A lone arginine, the only positively charged side chain in a patch rich in glutamates and hydrophobic residues, marks this site on the ABM domain-containing protein from Bacillaceae. The site is part helix and part strand, and the binder was a nanobody (VHH).

Target sequence: MIRVVAKGRLKPGVRVEDYVILAKELVAETRKEKGCLSYALHEEINDPAILTMIEEWVNEEALEQHNQSVHVLKIVPELRKLRESIEVNIYREVN

Starting nanobody: EVQLVESGGGLVQPGGSLRLSCAASGFTLSLLNMSWVRQAPGKGLEWIGTILLYGDIEYNPSLKSLVTISRDNSKNTLYLQMNSLRAEDTATYYCAATNTDGNVSDVSNLDYWGQGTTVTVSS

Predicted starting complex, target first:
Amino acid sequence: MIRVVAKGRLKPGVRVEDYVILAKELVAETRKEKGCLSYALHEEINDPAILTMIEEWVNEEALEQHNQSVHVLKIVPELRKLRESIEVNIYREVN
Amino acid sequence: EVQLVESGGGLVQPGGSLRLSCAASGFTLSLLNMSWVRQAPGKGLEWIGTILLYGDIEYNPSLKSLVTISRDNSKNTLYLQMNSLRAEDTATYYCAATNTDGNVSDVSNLDYWGQGTTVTVSS
């Protein structure tokens, strides 16, 4: 099981709701993937320009399949047009 | 742990073409942003381009017409195709990786580096 934290910063002047509409479509399609355990958009409590996807996947193969999916290839380029940057961190639980 | 090993360097004549490879191990290369960087003798690091983990590619505008970056996820391998090579393209070529896309041209943000492969363009 792996967790992903994809922290995005919106471009100045971008409306949060425009990003959220696209991101919710991505969430809905991603949750249909068999390897997706959790996939949810979050906002930073003190900075509304920071929107973060917090994800759980059964394994790395599931995340690879997600990154090559039709909904990712369609929607993520549109999200990138609205983002100034994104930082993606991938974690394994330490036991 | 990510390990990156470049290959395909060597001697090539001006006007020639060369394809460099970067084999990734210890992680799946499609889960990182992957970059090519070069360093000519006695010069600083020069960013060539980056393929983002979601597949978008950004190039150094001064090199864009000379290079093509690609990857083969089934082989866990990154490629740099170089065409119409000139003496000034003589350099050590590195592949490198990071988990951010905020300023991909800033090589100080690259976390993992290969050992490099040397390309010499000479008659």

All structures and binding effects here were computed, and none was measured. Numbering runs sequentially along each chain, not by an antibody scheme.

The first step swapped the binder's Leu31 to Asp in CDR1. The starting design could not be placed reliably on the target, so the leucine had no assignable partners. The substitution reduced predicted affinity. The variant's placement was uncertain too, so contacts could not explain the loss, and the start remained the running best.

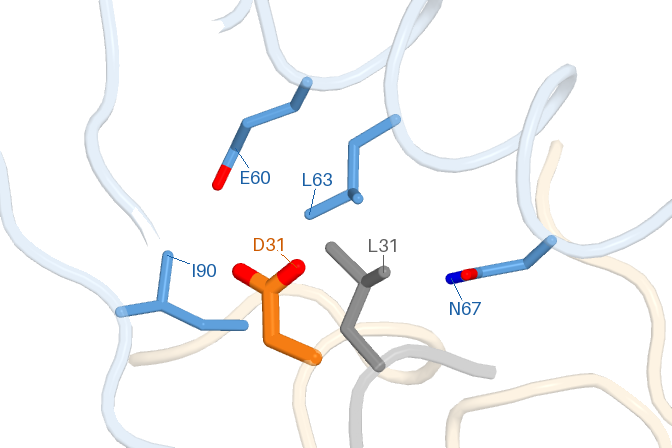
Leu31 to Asp, with the old side chain in gray, the new one in orange, and target residues Glu60, Leu63, Asn67 and Ile90 in blue. Here and below, any dashes link polar atoms that lie close in one sampled model; the text goes by what most predictions agree on, which may be fewer bonds.

The next step took the same leucine in another direction, Leu31 to Ala. This was a predicted loss for binding, again without a dependable pose. Since a charged and an uncharged replacement both fared worse, the position may have needed more bulk than either offered.

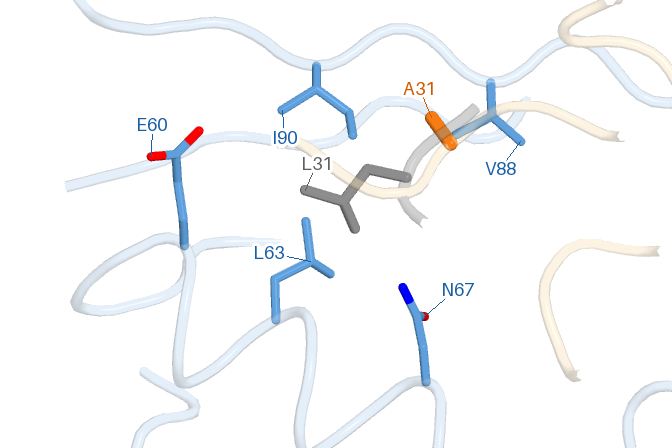
Leu31 to Ala, with target residues Glu60, Leu63, Asn67, Val88 and Ile90.

In CDR3, Thr100 to Val replaced a hydroxyl with a methyl on a residue whose partners were also unknown. On this prediction, binding would be essentially no different. The pose stayed unresolved, and threonine was kept.

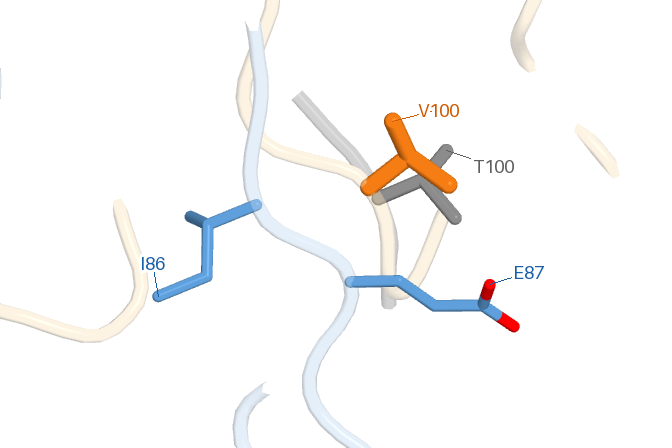
Thr100 to Val, with target residues Ile86 and Glu87.

A double swap followed, Leu53 to Ser in CDR2 and Asp101 to Gln in CDR3, neither with established contacts. The modelled interface was likely worse than that of the running best. No trustworthy pose emerged, and the cost of losing a hydrophobic side chain could not be separated from that of losing a charge.

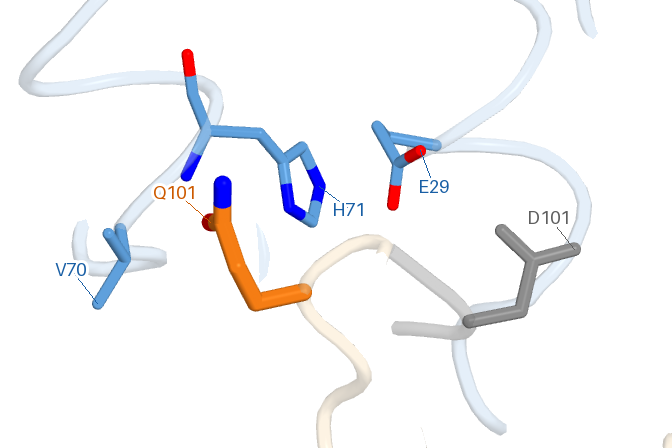
Asp101 to Gln, with the old binder laid onto the new pose and target residues Glu29, Val70 and His71 drawn.

Asp101 to Ser then changed that CDR3 position alone. The substitution lowered predicted affinity. There were still no reliable contacts to read, but the result suggested that a small polar group could not stand in for the carboxylate.

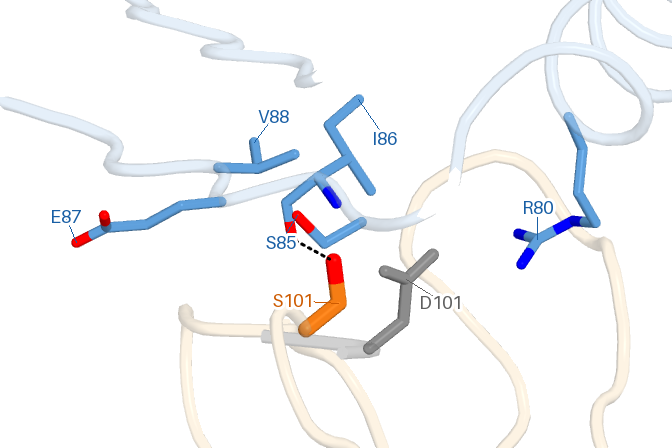
Asp101 to Ser, with target residues Arg80, Ser85, Ile86, Glu87 and Val88.

In CDR2, Tyr54 to Ser removed an aromatic ring whose partners were undefined. It was a computed loss for binding. The variant could not be placed either, though serine's hydroxyl apparently did not make up for the ring.

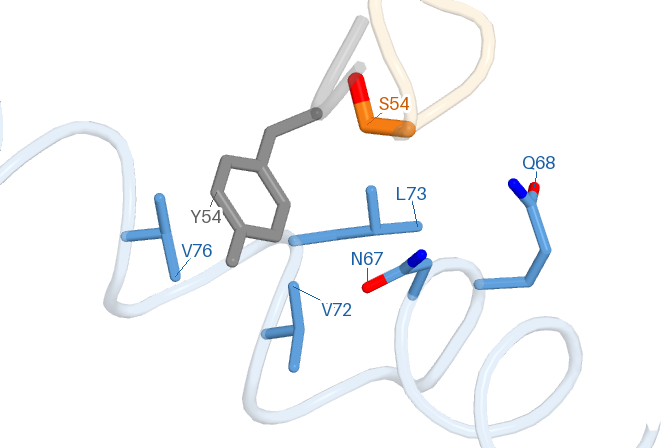
Tyr54 to Ser, with target residues Asn67, Gln68, Val72, Leu73 and Val76.

Tyr54 to Asn put an amide at the same spot. On this prediction, binding would be weaker. The pose remained uncertain, but two losses with small polar residues hinted that the position needed a larger packing surface. The running best was still the start.

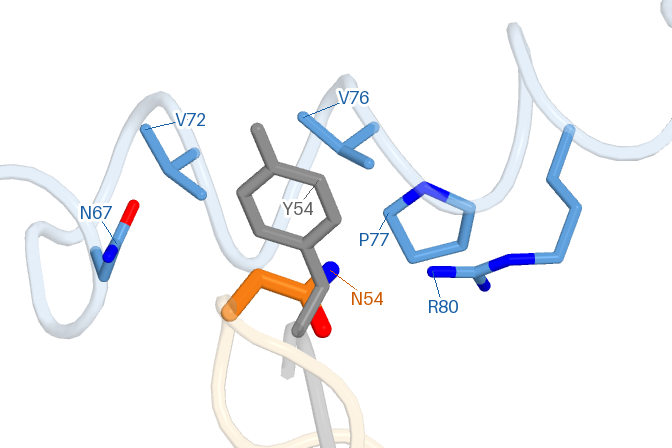
Tyr54 to Asn, with target residues Asn67, Val72, Val76, Pro77 and Arg80.

Gly102 to Arg added a long, charged side chain in CDR3, where the glycine had no known contacts. The modelled interface was far better than that of the running best, and the swap was carried forward. The nanobody now had a well-defined pose, with Arg102 resting against the target's Ser85. Replacing glycine may have stiffened the loop, and a positive charge may have suited a strand bearing Glu84 and Glu87, although no salt bridge to either appeared. The packing alone hardly explained so large a gain.

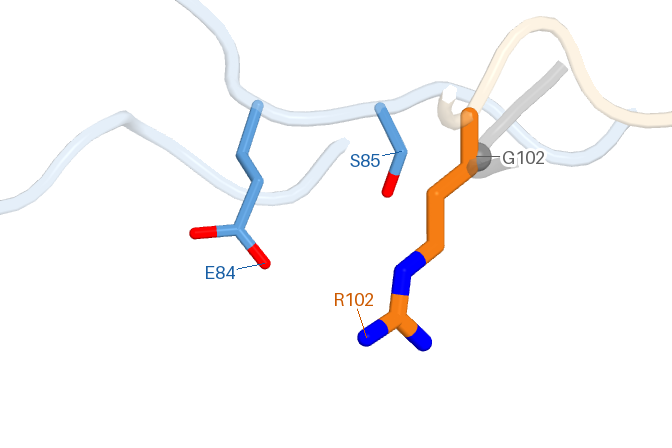
Gly102 to Arg, with target residues Glu84 and Ser85.

Next came Asp101 to Phe. In the running best, this aspartate formed a salt bridge with the target's Arg80 and hydrogen-bonded to the backbone of Ile86 through both its side chain and its main chain. The substitution sharply reduced predicted affinity and was dropped. The defined pose disappeared, plausibly because a bulky ring could supply neither the charge nor the side-chain hydrogen bond. A need for the carboxylate also fitted the earlier serine and glutamine variants.

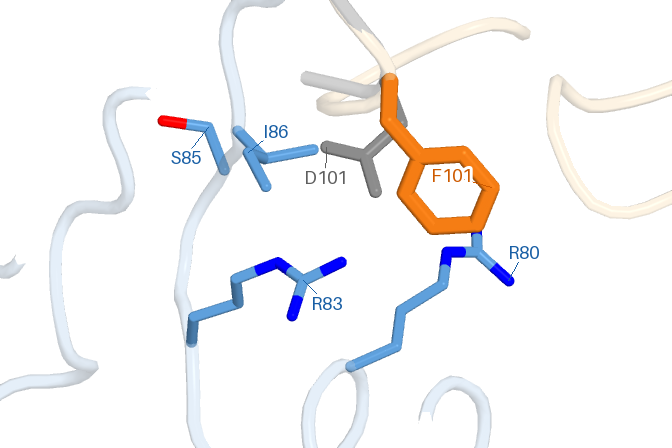
Asp101 to Phe, with the variant laid onto the earlier design's pose and target residues Arg80, Arg83, Ser85 and Ile86 drawn.

Leu31 to His revisited CDR1, where the leucine now lay against the target's Glu60, Leu63 and Ile90. The swap was predicted to be binding-neutral. Histidine kept only the Ile90 contact. Elsewhere, the binder's Asn73 gained a hydrogen bond to the target's Glu64, while its Asn99 lost packing and a hydrogen bond with the target's Val88. These changes may have cancelled out, and leucine stayed.

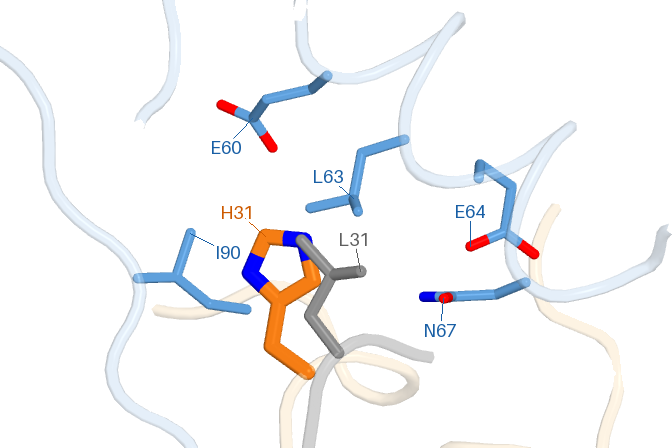
Leu31 to His, with target residues Glu60, Leu63, Glu64, Asn67 and Ile90.

Asp56 to Glu lengthened a CDR2 side chain that only grazed the target's Pro77 and Arg80. On this prediction, binding would be stronger, and the variant became the running best. Glu56 packed against Pro77 and formed a salt bridge with Arg80, probably because the extra methylene brought its charge within reach. The binder's Ser30 and Asp101 also picked up packing against the target's Glu64 and Ser85, respectively.

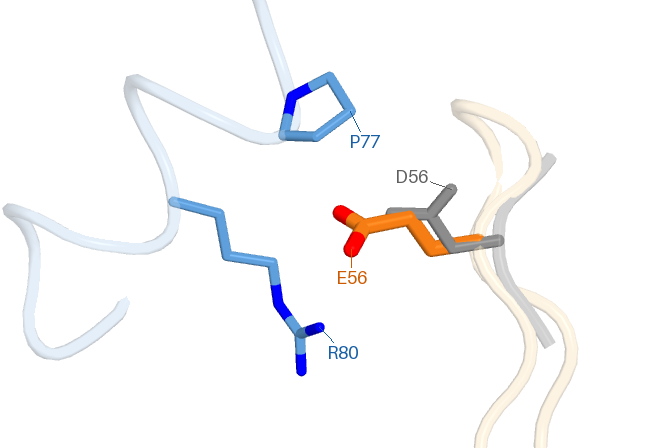
Asp56 to Glu, with target residues Pro77 and Arg80.

Glu58 to Asp shortened a nearby CDR2 residue that was already salt-bridged to the target's Arg80. The computed interface was likely better than that of the running best, so the swap was kept. Asp58 made the same salt bridge, leaving the gain unexplained by contacts. Perhaps the shorter side chain gave up less freedom on binding.

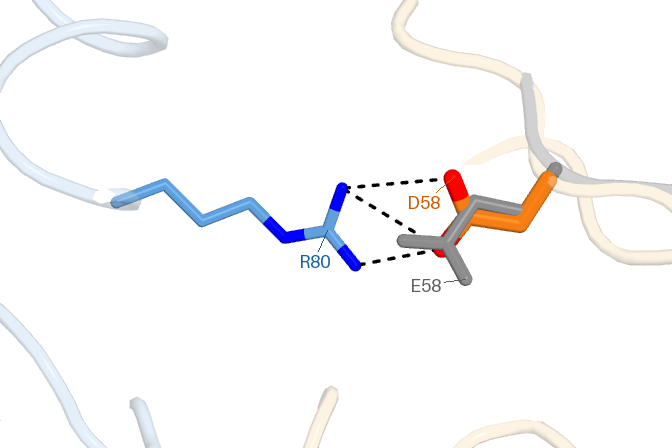
Glu58 to Asp, with target residue Arg80.

Val104 to Leu enlarged a CDR3 residue that just brushed the target's Arg80. The substitution was neutral for predicted affinity. Leucine made the same marginal contact, suggesting a position at the rim of the interface, and valine was retained.

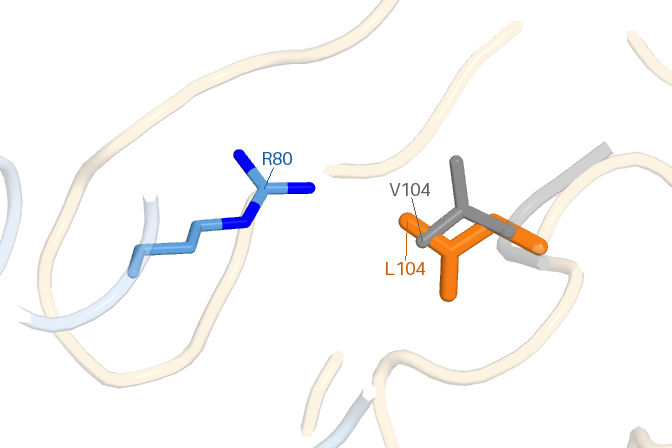
Val104 to Leu, with target residue Arg80.

The following step combined Leu31 to Phe with Thr100 to Met. The leucine touched the target's Glu60, Leu63 and Ile90, while the threonine leaned on Glu87 and hydrogen-bonded to the Ile86 backbone. The pair was a predicted gain for binding, and both were carried forward. Phe31 kept leucine's partners and added Glu64. Met100 still met Glu87, but the threonine's hydrogen bond was gone, as was the one from the binder's Asp101 side chain to Ile86. Broader packing may have outweighed those losses, though neither swap could be credited alone.

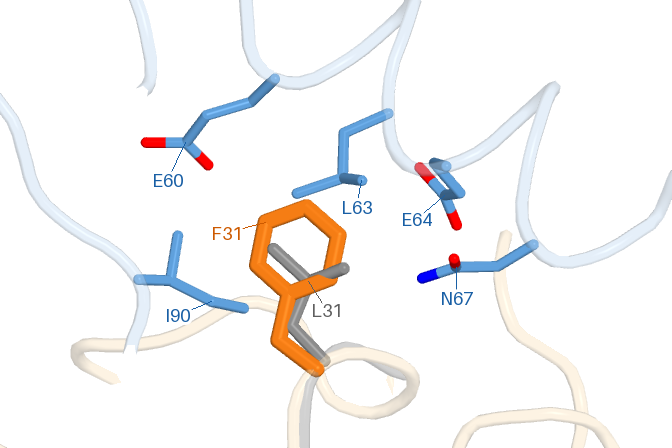
Leu31 to Phe, with target residues Glu60, Leu63, Glu64, Asn67 and Ile90.

Tyr54 to Arg replaced the CDR2 ring, which now sat against the target's Asn67, Val72 and Val76. On this prediction, binding would be about the same, so tyrosine stayed. Arginine lost Asn67 but kept both valines and formed a salt bridge with the target's Glu55. Its long aliphatic stem probably supplied packing that serine and asparagine could not.

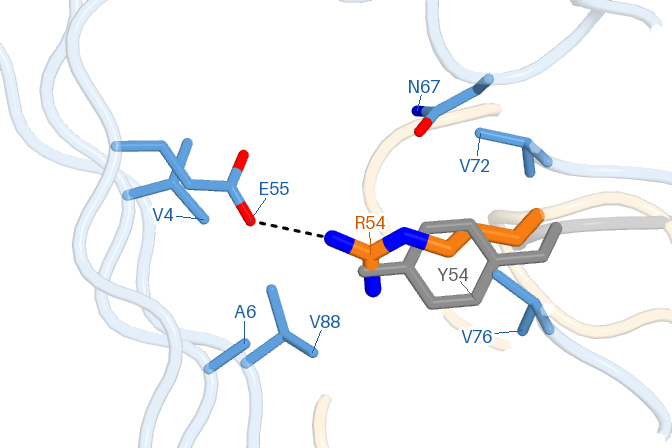
Tyr54 to Arg, with target residues including Glu55, Asn67, Val72 and Val76.

Arg102 to Lys changed the CDR3 side chain lying on the target's Ser85. The modelled interface was likely equal to that of the running best, and arginine was kept. Lysine lay on Ser85 too, suggesting that the guanidinium group itself was not required.

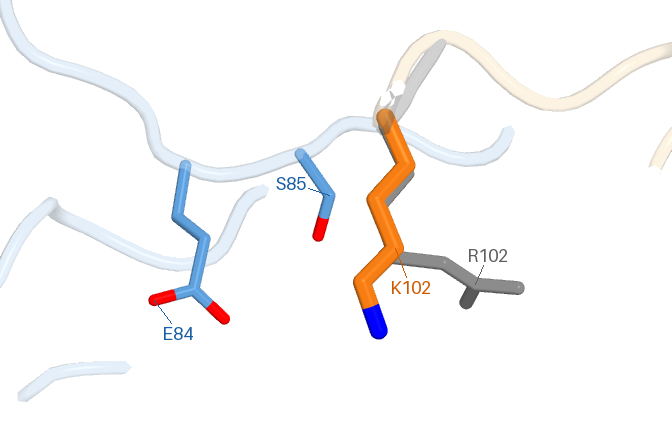
Arg102 to Lys, with target residues Glu84 and Ser85.

The best design overall carried Leu31 to Phe, Asp56 to Glu, Glu58 to Asp, Thr100 to Met and Gly102 to Arg. It had a confidently modelled interface and was predicted to bind far better than the start.

Final nanobody: EVQLVESGGGLVQPGGSLRLSCAASGFTLSFLNMSWVRQAPGKGLEWIGTILLYGEIDYNPSLKSLVTISRDNSKNTLYLQMNSLRAEDTATYYCAATNMDRNVSDVSNLDYWGQGTTVTVSS

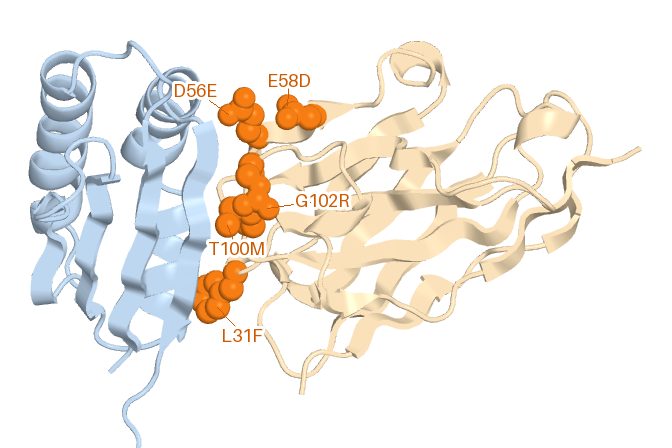
The whole final complex, with the target in pale blue, the binder in pale orange and the side chains that differ from the start as orange spheres.

Taken together, the predictions favored a binder that surrounded the target's Arg80 with carboxylates of suitable length: glutamate at 56 and aspartate at 58 and 101. They also favored a CDR3 running along the target's strand, with Asn99 and Asp101 making main-chain hydrogen bonds to the target's Val88 and Ile86, and Met100 lying on Glu87. The largest gain came from a long, basic side chain at 102, where lysine served about as well as arginine.

Against the helices, the predictions favored large side chains, with phenylalanine at binder position 31 (tested only alongside Met100) and tyrosine or arginine at 54. The choices to avoid were alanine or aspartate at 31, small polar residues at 54, glycine at 102, and giving up the carboxylate at 101.